# Side-chain swaps in a nanobody against a Crp-type protein

The surface this nanobody covered was assembled from distant parts of one chain: a stretch of mostly small residues around a phenylalanine, a strand with a charged loop beside it, a helix presenting arginine, glutamine and tyrosine, and a loop containing a proline. It belonged to an HTH crp-type domain-containing protein from Spirochaetia. All structures and binding effects described here were computed, and none was measured.

Target sequence: MNVSGSSGMNAGESRSSDETMLRALKLAGATFLSAVREDSLKRLLSDALFVDLPSNTVIYRPGDKSKMLIVESGEGRMLLDSSDGRRMVVRHFSRGEVIGLVACLGGPVDLTVETIQPVSALLIGDETLNRCASVDPILALELARQCAYRVYGVMEELRSMAFDDVYKRLVRHILKITGNPDRATVARITQQELADSIATSREVVSRSLKKLRESGWLATHPDSPGLIEVKDPQALRAEL

Starting nanobody (VHH): EVQLVESGGGLVQAGGSLRLSCVASGITLRYGALAWYRQPPGNERDWVATIVGDATNYADSVKGRFTVSRDNAKNTLYLQMNSLEPEDTATYYCWDQLRAIWGQGTLVTVSS

The two are predicted to dock like this:
Amino acid sequence: MNVSGSSGMNAGESRSSDETMLRALKLAGATFLSAVREDSLKRLLSDALFVDLPSNTVIYRPGDKSKMLIVESGEGRMLLDSSDGRRMVVRHFSRGEVIGLVACLGGPVDLTVETIQPVSALLIGDETLNRCASVDPILALELARQCAYRVYGVMEELRSMAFDDVYKRLVRHILKITGNPDRATVARITQQELADSIATSREVVSRSLKKLRESGWLATHPDSPGLIEVKDPQALRAEL
Amino acid sequence: EVQLVESGGGLVQAGGSLRLSCVASGITLRYGALAWYRQPPGNERDWVATIVGDATNYADSVKGRFTVSRDNAKNTLYLQMNSLEPEDTATYYCWDQLRAIWGQGTLVTVSS
């Protein structure tokens, strides 16, 4: 049995591998990874894979090992479950965002992560990420900055939960989910999902939405109760 | 509280230049992973440029024509757009990657 490392049969594989690496470099370059030198980035991306995930798919559950995903297209969300069965939407993610990073560095996964739309993403293994970070101080520093930003996000959420009443939490969340250019000033979210996201009951949300609609700041859609349309975003911001 | 506000868009003839600004309030841009995206009429949002620290990266369609920069003293992200083509017509958005915060956008129209 002889194995030859000669050329000939590798031309198609080389082009496909080159195209995959070029695609990966382009996607990574749109993220914080643009700070990493290209040779180090190529090492990080050397065993990365593009994956396609169907809509409404659970990617991770608490306790799972994580891989880092750089989202190329599609949309999903991260959820925190309470022991009483409520679910808080921690954040949405879409094109250009990086998910699973914290769990790759400090594991395991502590949130449920799921798709809403079909997702195309670049998947980077936790072992590869940690190995590359151990020998590249620029990559390690940028990962630390990513973690630092997430800590500020957690502190803001704690401040809101400690000091904001339900009405302010509702207004803040509505502005968050309707202000994204990939989503119009209209969002499709049920009252139960909204209640879960701000840690309250559906009844409280229903009453608060009624007040906001009566103020004229949200549009009235009696035939579409899962439709939130902001008519006056400036008025909503003033309530914060 | 935390806002990104773009400005500097407008109507310009092909071959012209514009500089877009994105002023941040409530956050510092110094250490952010920041980007410009654009959404041409009737099309998907496209990545344009990213700046992280001193590192910059550009979409192929804008390399050599557009320059992203940051002024930390003014907490402002810039996009200098030169040699504009009609295909550059779009609403331009600035974006803080980590917080997933978008500006409201500024319209650039390039006429032939």

Numbering runs sequentially along each chain and follows no antibody scheme. In the starting model, the nanobody's CDR2 lay against target G29 to A35, while CDR1 and CDR3 reached target F32 and the helix bearing R145, Q146 and Y149. CDR3 also touched the target's strand at G96 and E97, and framework residues met the target loops around R95 and P181.

A script chose the swaps. Each candidate was built on the running best and compared with it.

## Candidate 1: Y31→I

With Y31→I in the nanobody's CDR1, predicted affinity fell sharply. The tyrosine had rested against target R145, whereas the isoleucine variant could not be placed on the target with confidence. An aromatic ring offers arginine a broad, flat face that a branched aliphatic side chain lacks, which may have mattered here. The starting design remained the running best.

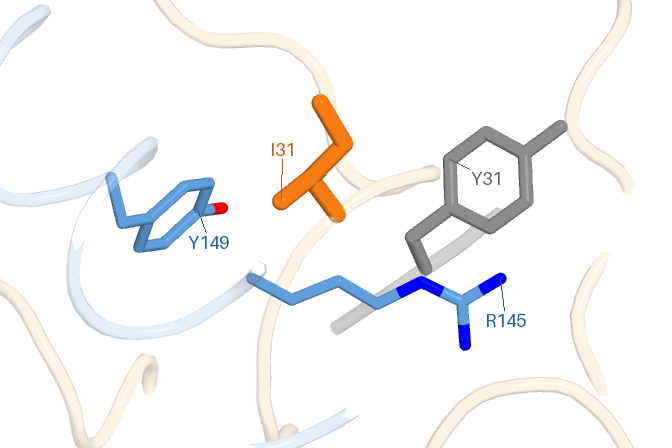
Y31→I beside target R145 and Y149, with the old side chain in gray, the new one in orange and target residues in blue. In every panel, a dashed line is a polar contact in that particular model; only those that persist from model to model count as bonds in the text.

## Candidate 2: G32→P

The swap G32→P, also in CDR1, came out far behind in the prediction. Glycine had only grazed target Y149, and with proline no reliable complex emerged. With so little direct contact to lose, the cause may have lain in the backbone: glycine allows loop shapes that proline's ring forbids.

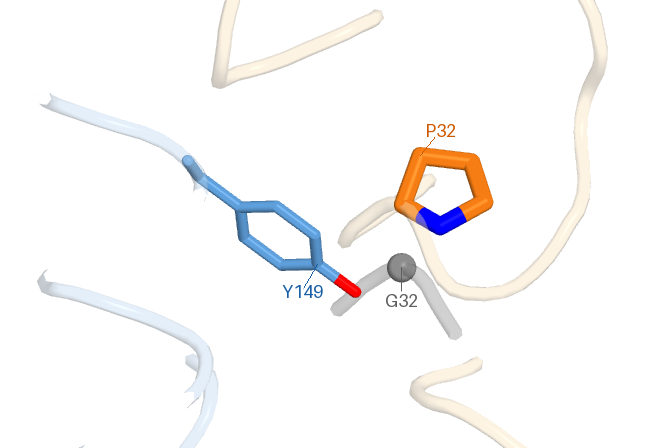
G32→P next to target Y149.

## Candidate 3: R99→E

R99→E reversed a charge in CDR3, and the modelled interaction got much weaker. The arginine had lain against target Y149, while the glutamate variant found no convincing position. A long, positive side chain generally suits an aromatic ring better than a carboxylate does, a plausible reason for the loss.

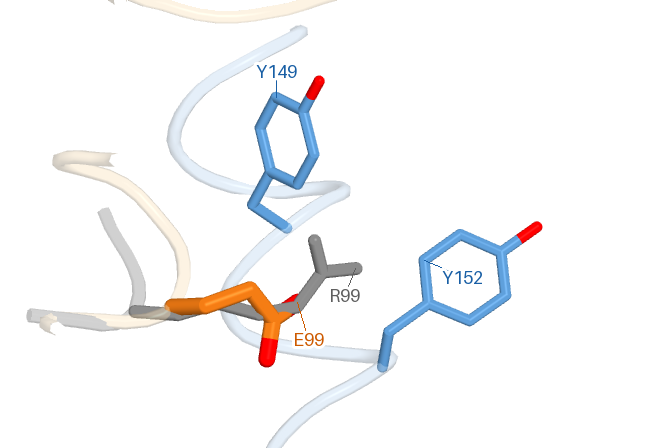
R99→E laid onto the earlier design's pose, with target Y149 and Y152.

## Candidate 4: Q97→E

After Q97→E in CDR3, predicted affinity dropped steeply. Glutamine had formed a hydrogen bond to the backbone of target F32, and the variant's placement was uncertain. Glutamate has nearly the same shape, but it carries a charge and normally cannot donate a hydrogen bond. The result suggested that this site needed a neutral donor.

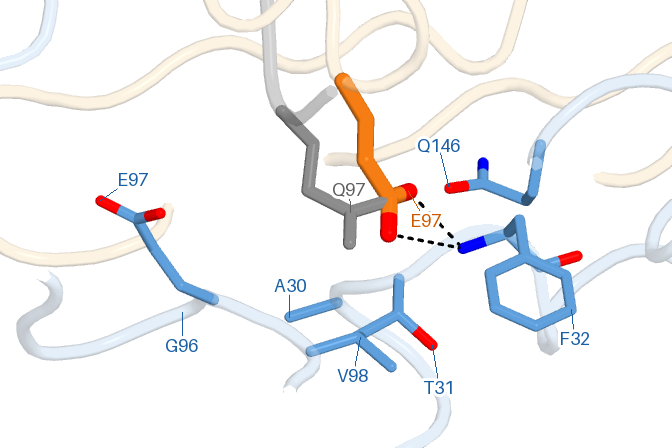
Q97→E among target residues including T31, F32, G96 and Q146.

## Candidate 5: N57→H

The CDR2 swap N57→H left this candidate far behind in the prediction. Asparagine had sat against target G29, but the histidine variant gave no dependable contacts to compare. Because glycine has no side chain, its neighbours approach the backbone closely, and a ring may have been too bulky there.

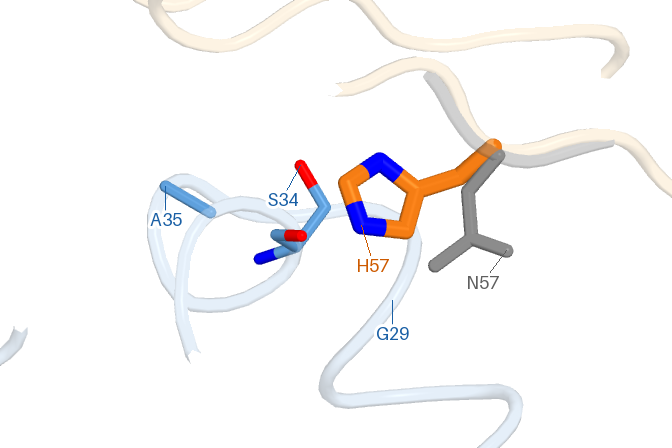
N57→H overlaid on the earlier design's pose, near target G29, S34 and A35.

## Candidate 6: N57→Y and W95→S

Pairing N57→Y in CDR2 with W95→S in CDR3 greatly weakened the modelled interaction. Nanobody N57 had touched target G29, and W95 had covered target G96 and E97. The variant had no trustworthy binding arrangement. Tyrosine might have crowded one site, or serine might have left a gap at the other, but the two effects could not be separated.

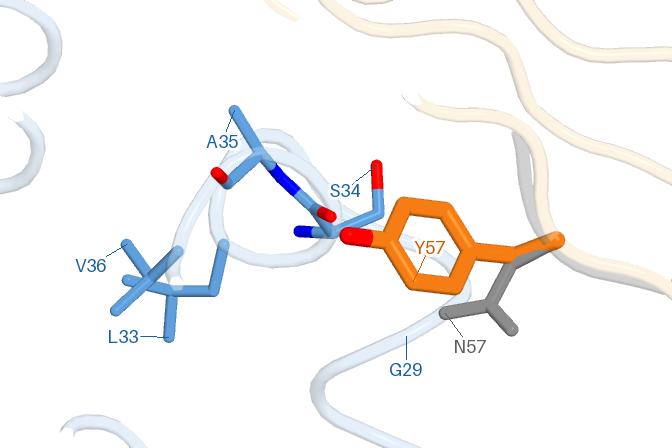
N57→Y laid onto the earlier design's pose, with target G29 and L33 through V36.

## Candidate 7: Y31→D

Y31→D put an acid in CDR1, and predicted affinity fell a long way. The tyrosine's partner had been target R145, so a salt bridge was conceivable, yet the variant could not be positioned reliably. As with isoleucine, losing the ring's reach and surface seemed a likely cause, and an opposite charge did not compensate.

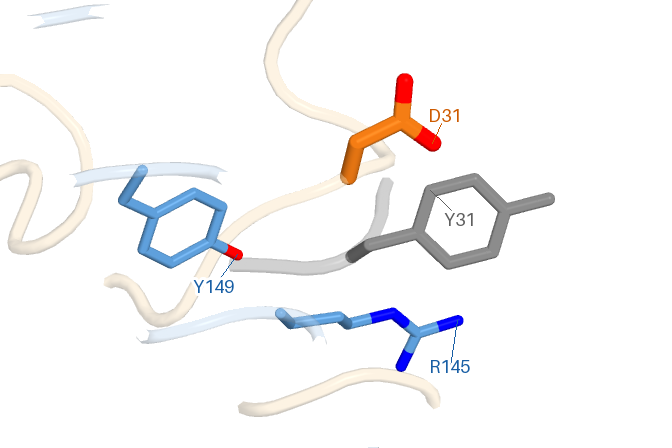
Y31→D with target R145 and Y149.

## Candidate 8: G32→K and N57→F

The candidate carrying G32→K in CDR1 and N57→F in CDR2 came out far behind in the prediction. The original residues had brushed target Y149 and leaned on target G29, respectively, and where the variant sat was unclear. Both swaps added bulk, and either could have been responsible. The running best was still the starting design.

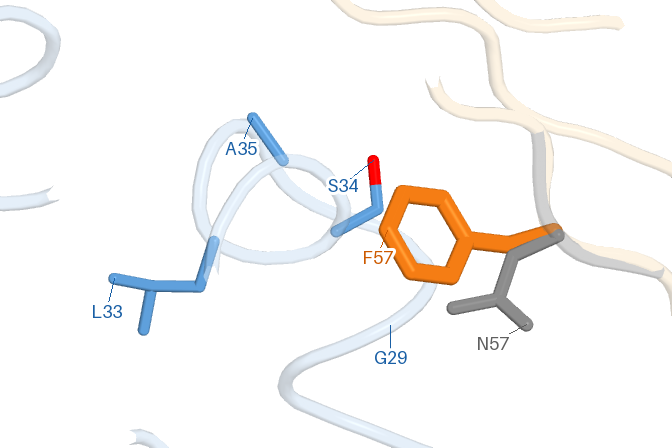
N57→F superimposed on the earlier design's pose, beside target G29, L33, S34 and A35.

## Candidate 9: I27→M and L98→T

With I27→M in CDR1 and L98→T in CDR3, predicted affinity rose. Nanobody position 27 made no lasting target contact before or after. At position 98, leucine had rested against target Q146 and Y149, and threonine kept both contacts while adding a hydrogen bond to Q146.

A hydroxyl can pair with glutamine's amide as leucine cannot, which offered one explanation, although neither swap was tested alone. Both were carried forward in the new running best.

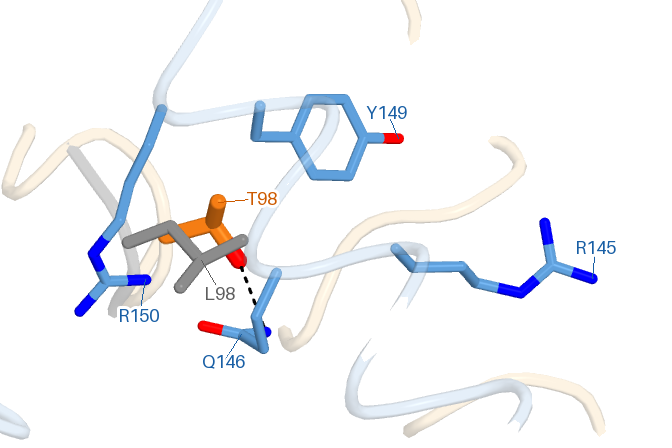
L98→T facing target R145, Q146, Y149 and R150.

## Candidate 10: Y31→I

On this new background, the CDR1 swap Y31→I made the modelled interaction much weaker. Tyrosine had been touching target R145 and Y149. Isoleucine touched both as well and even added a backbone hydrogen bond to Y149, so the contacts did not explain the loss. Taken together, the swaps at this position pointed to a preference for tyrosine, and Y31 stayed.

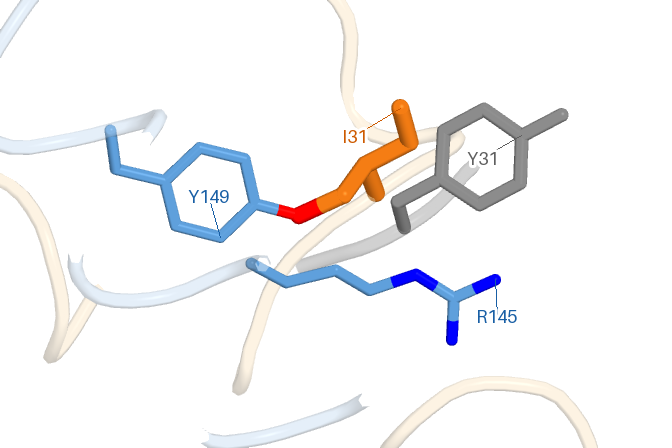
Y31→I alongside target R145 and Y149.

## Candidate 11: V52→I

Predicted affinity fell heavily with V52→I in CDR2. Valine had nestled against target F32 and A35, but the isoleucine variant yielded no credible complex. Both side chains are hydrophobic and branched, and they differ by only one carbon, so the fit may already have been too snug for anything larger. The swap was dropped.

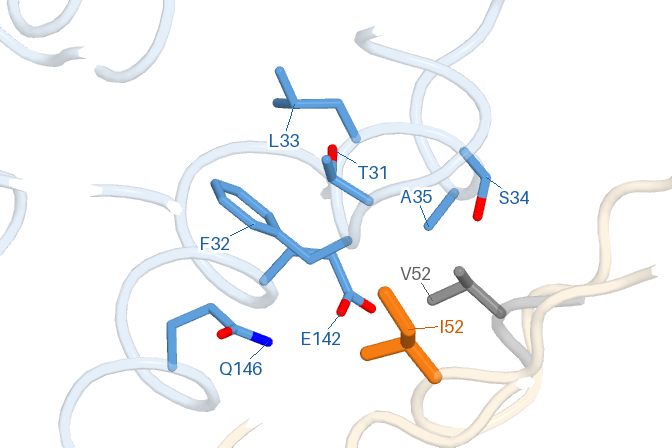
V52→I with nearby target residues including F32, A35, E142 and Q146.

## Candidate 12: T98→N

T98→N in CDR3 came out ahead in the prediction. Like threonine, asparagine formed a hydrogen bond to target Q146 and lay against Y149, though it no longer packed closely with Q146. No new contact accounted for the gain. Its amide, which can both donate and accept hydrogen bonds, may simply have suited this polar spot better. N98 joined the running best.

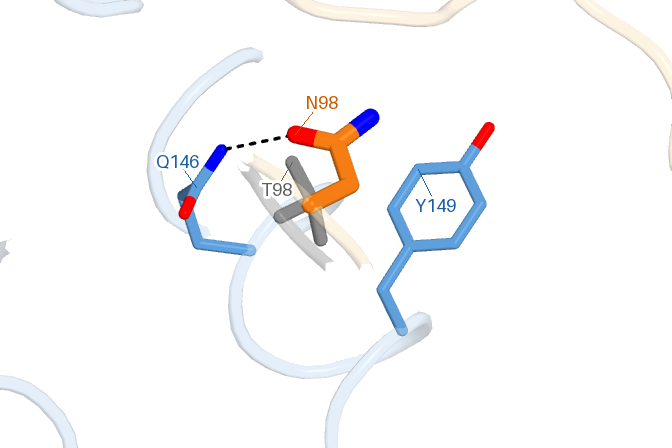
T98→N beside target Q146 and Y149.

## Candidate 13: T50→I

The modelled interaction got stronger with T50→I in CDR2. Threonine had touched target A30 and formed a hydrogen bond to its backbone. Isoleucine gave up that bond and spread across both A30 and T31.

Other contacts shifted too. Nanobody W95 picked up contact with target G96, and nanobody Q97 gained a hydrogen bond to the backbone of that glycine, while nanobody N57 stopped packing against target G29. Broader nonpolar contact and a small resettling of the interface probably outweighed the lost bond. I50 was carried forward.

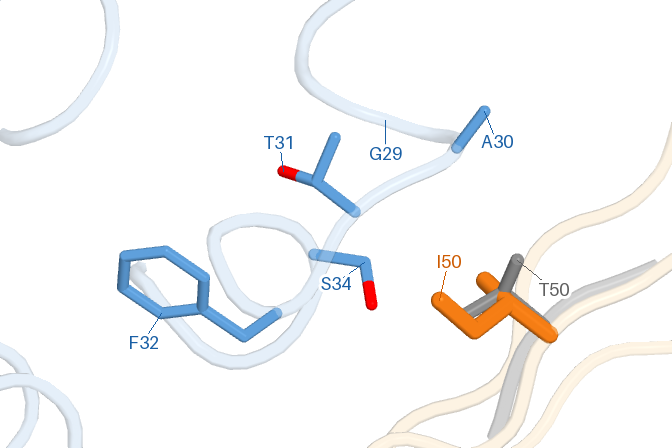
T50→I against target G29, A30, T31, F32 and S34.

## Candidate 14: R30→W

R30→W in CDR1 lowered predicted affinity. Neither arginine nor tryptophan held a consistent contact with the target, so the interface offered no direct explanation. An effect on the loop carrying nanobody Y31 was possible. The running best kept R30.

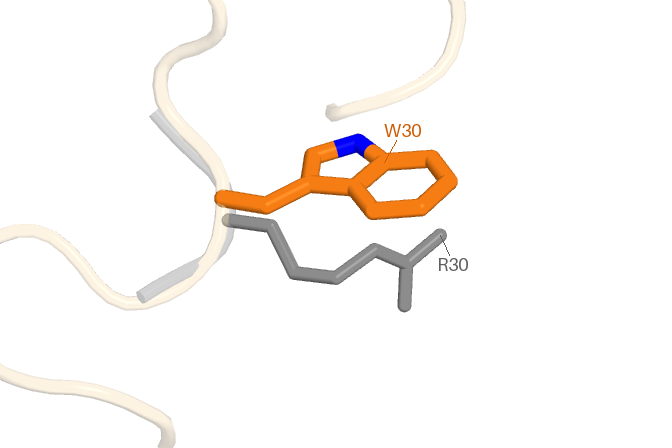
R30→W, with no target residue close enough to be drawn.

## Candidate 15: R30→W and N98→T

Combining R30→W in CDR1 with N98→T in CDR3 put the candidate behind in the prediction. Nanobody position 30 again had no stable partner, and position 98 lay against target Y149 as either residue. Elsewhere, nanobody Y31 lost its contact with target R145, and nanobody E1 gained one with target L240.

Earlier single swaps had favored arginine at 30 and asparagine at 98, so both changes may have contributed. Neither was kept.

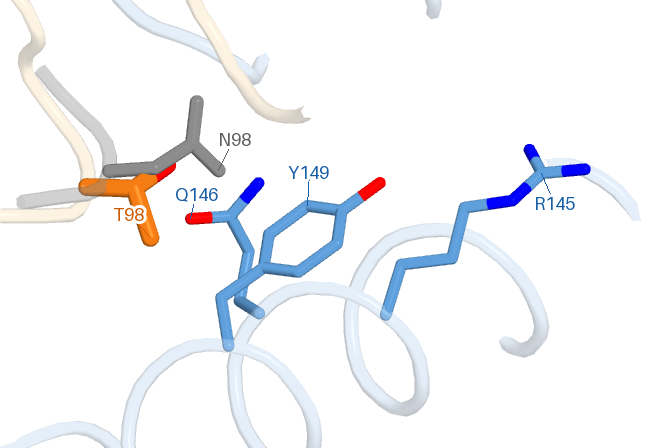
N98→T near target R145, Q146 and Y149.

## The design with I27→M, T50→I and L98→N

Candidate 13 was the best overall. It came out far ahead of the starting design in the prediction, and its interface was modelled with confidence.

Final nanobody: EVQLVESGGGLVQAGGSLRLSCVASGMTLRYGALAWYRQPPGNERDWVAIIVGDATNYADSVKGRFTVSRDNAKNTLYLQMNSLEPEDTATYYCWDQNRAIWGQGTLVTVSS

In the final model, nanobody Q97 formed hydrogen bonds to the backbones of target F32 and G96, and nanobody N57 formed one to the backbone of target G29. Nanobody N98 still touched target Y149, but its hydrogen bond to Q146 was absent, which made that bond a doubtful explanation for asparagine's advantage.

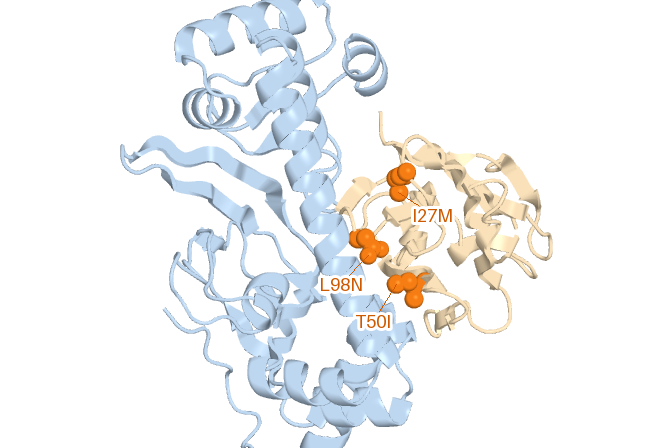
The whole final complex, with the target in pale blue, the nanobody in pale orange and the side chains that differ from the start as orange spheres.

## What this target wanted from a binder

Against target G29 to A35, the predictions favored closely sized side chains: isoleucine at nanobody position 50, valine at 52 and asparagine at 57, supported by A33 and W47. At nanobody position 97, they favored a neutral glutamine able to bridge two pieces of target backbone, with W95 covering the target's strand. Along the target helix from R145 to Y149, they favored tyrosine at nanobody position 31, flexible glycine at 32, a small polar residue at 98 (asparagine over threonine) and arginine at 99.

The framework shared in the modelled interface, although no swap tested it. Nanobody E1 and E44 formed salt bridges with target R172 and R95, respectively, and nanobody R45 and W102 rested on target P181.

The predictions argued against acids at nanobody positions 31, 97 and 99, isoleucine at 31 or 52, proline at 32 and tryptophan at 30. Rings at 57 also looked unfavorable, though only histidine was tested alone.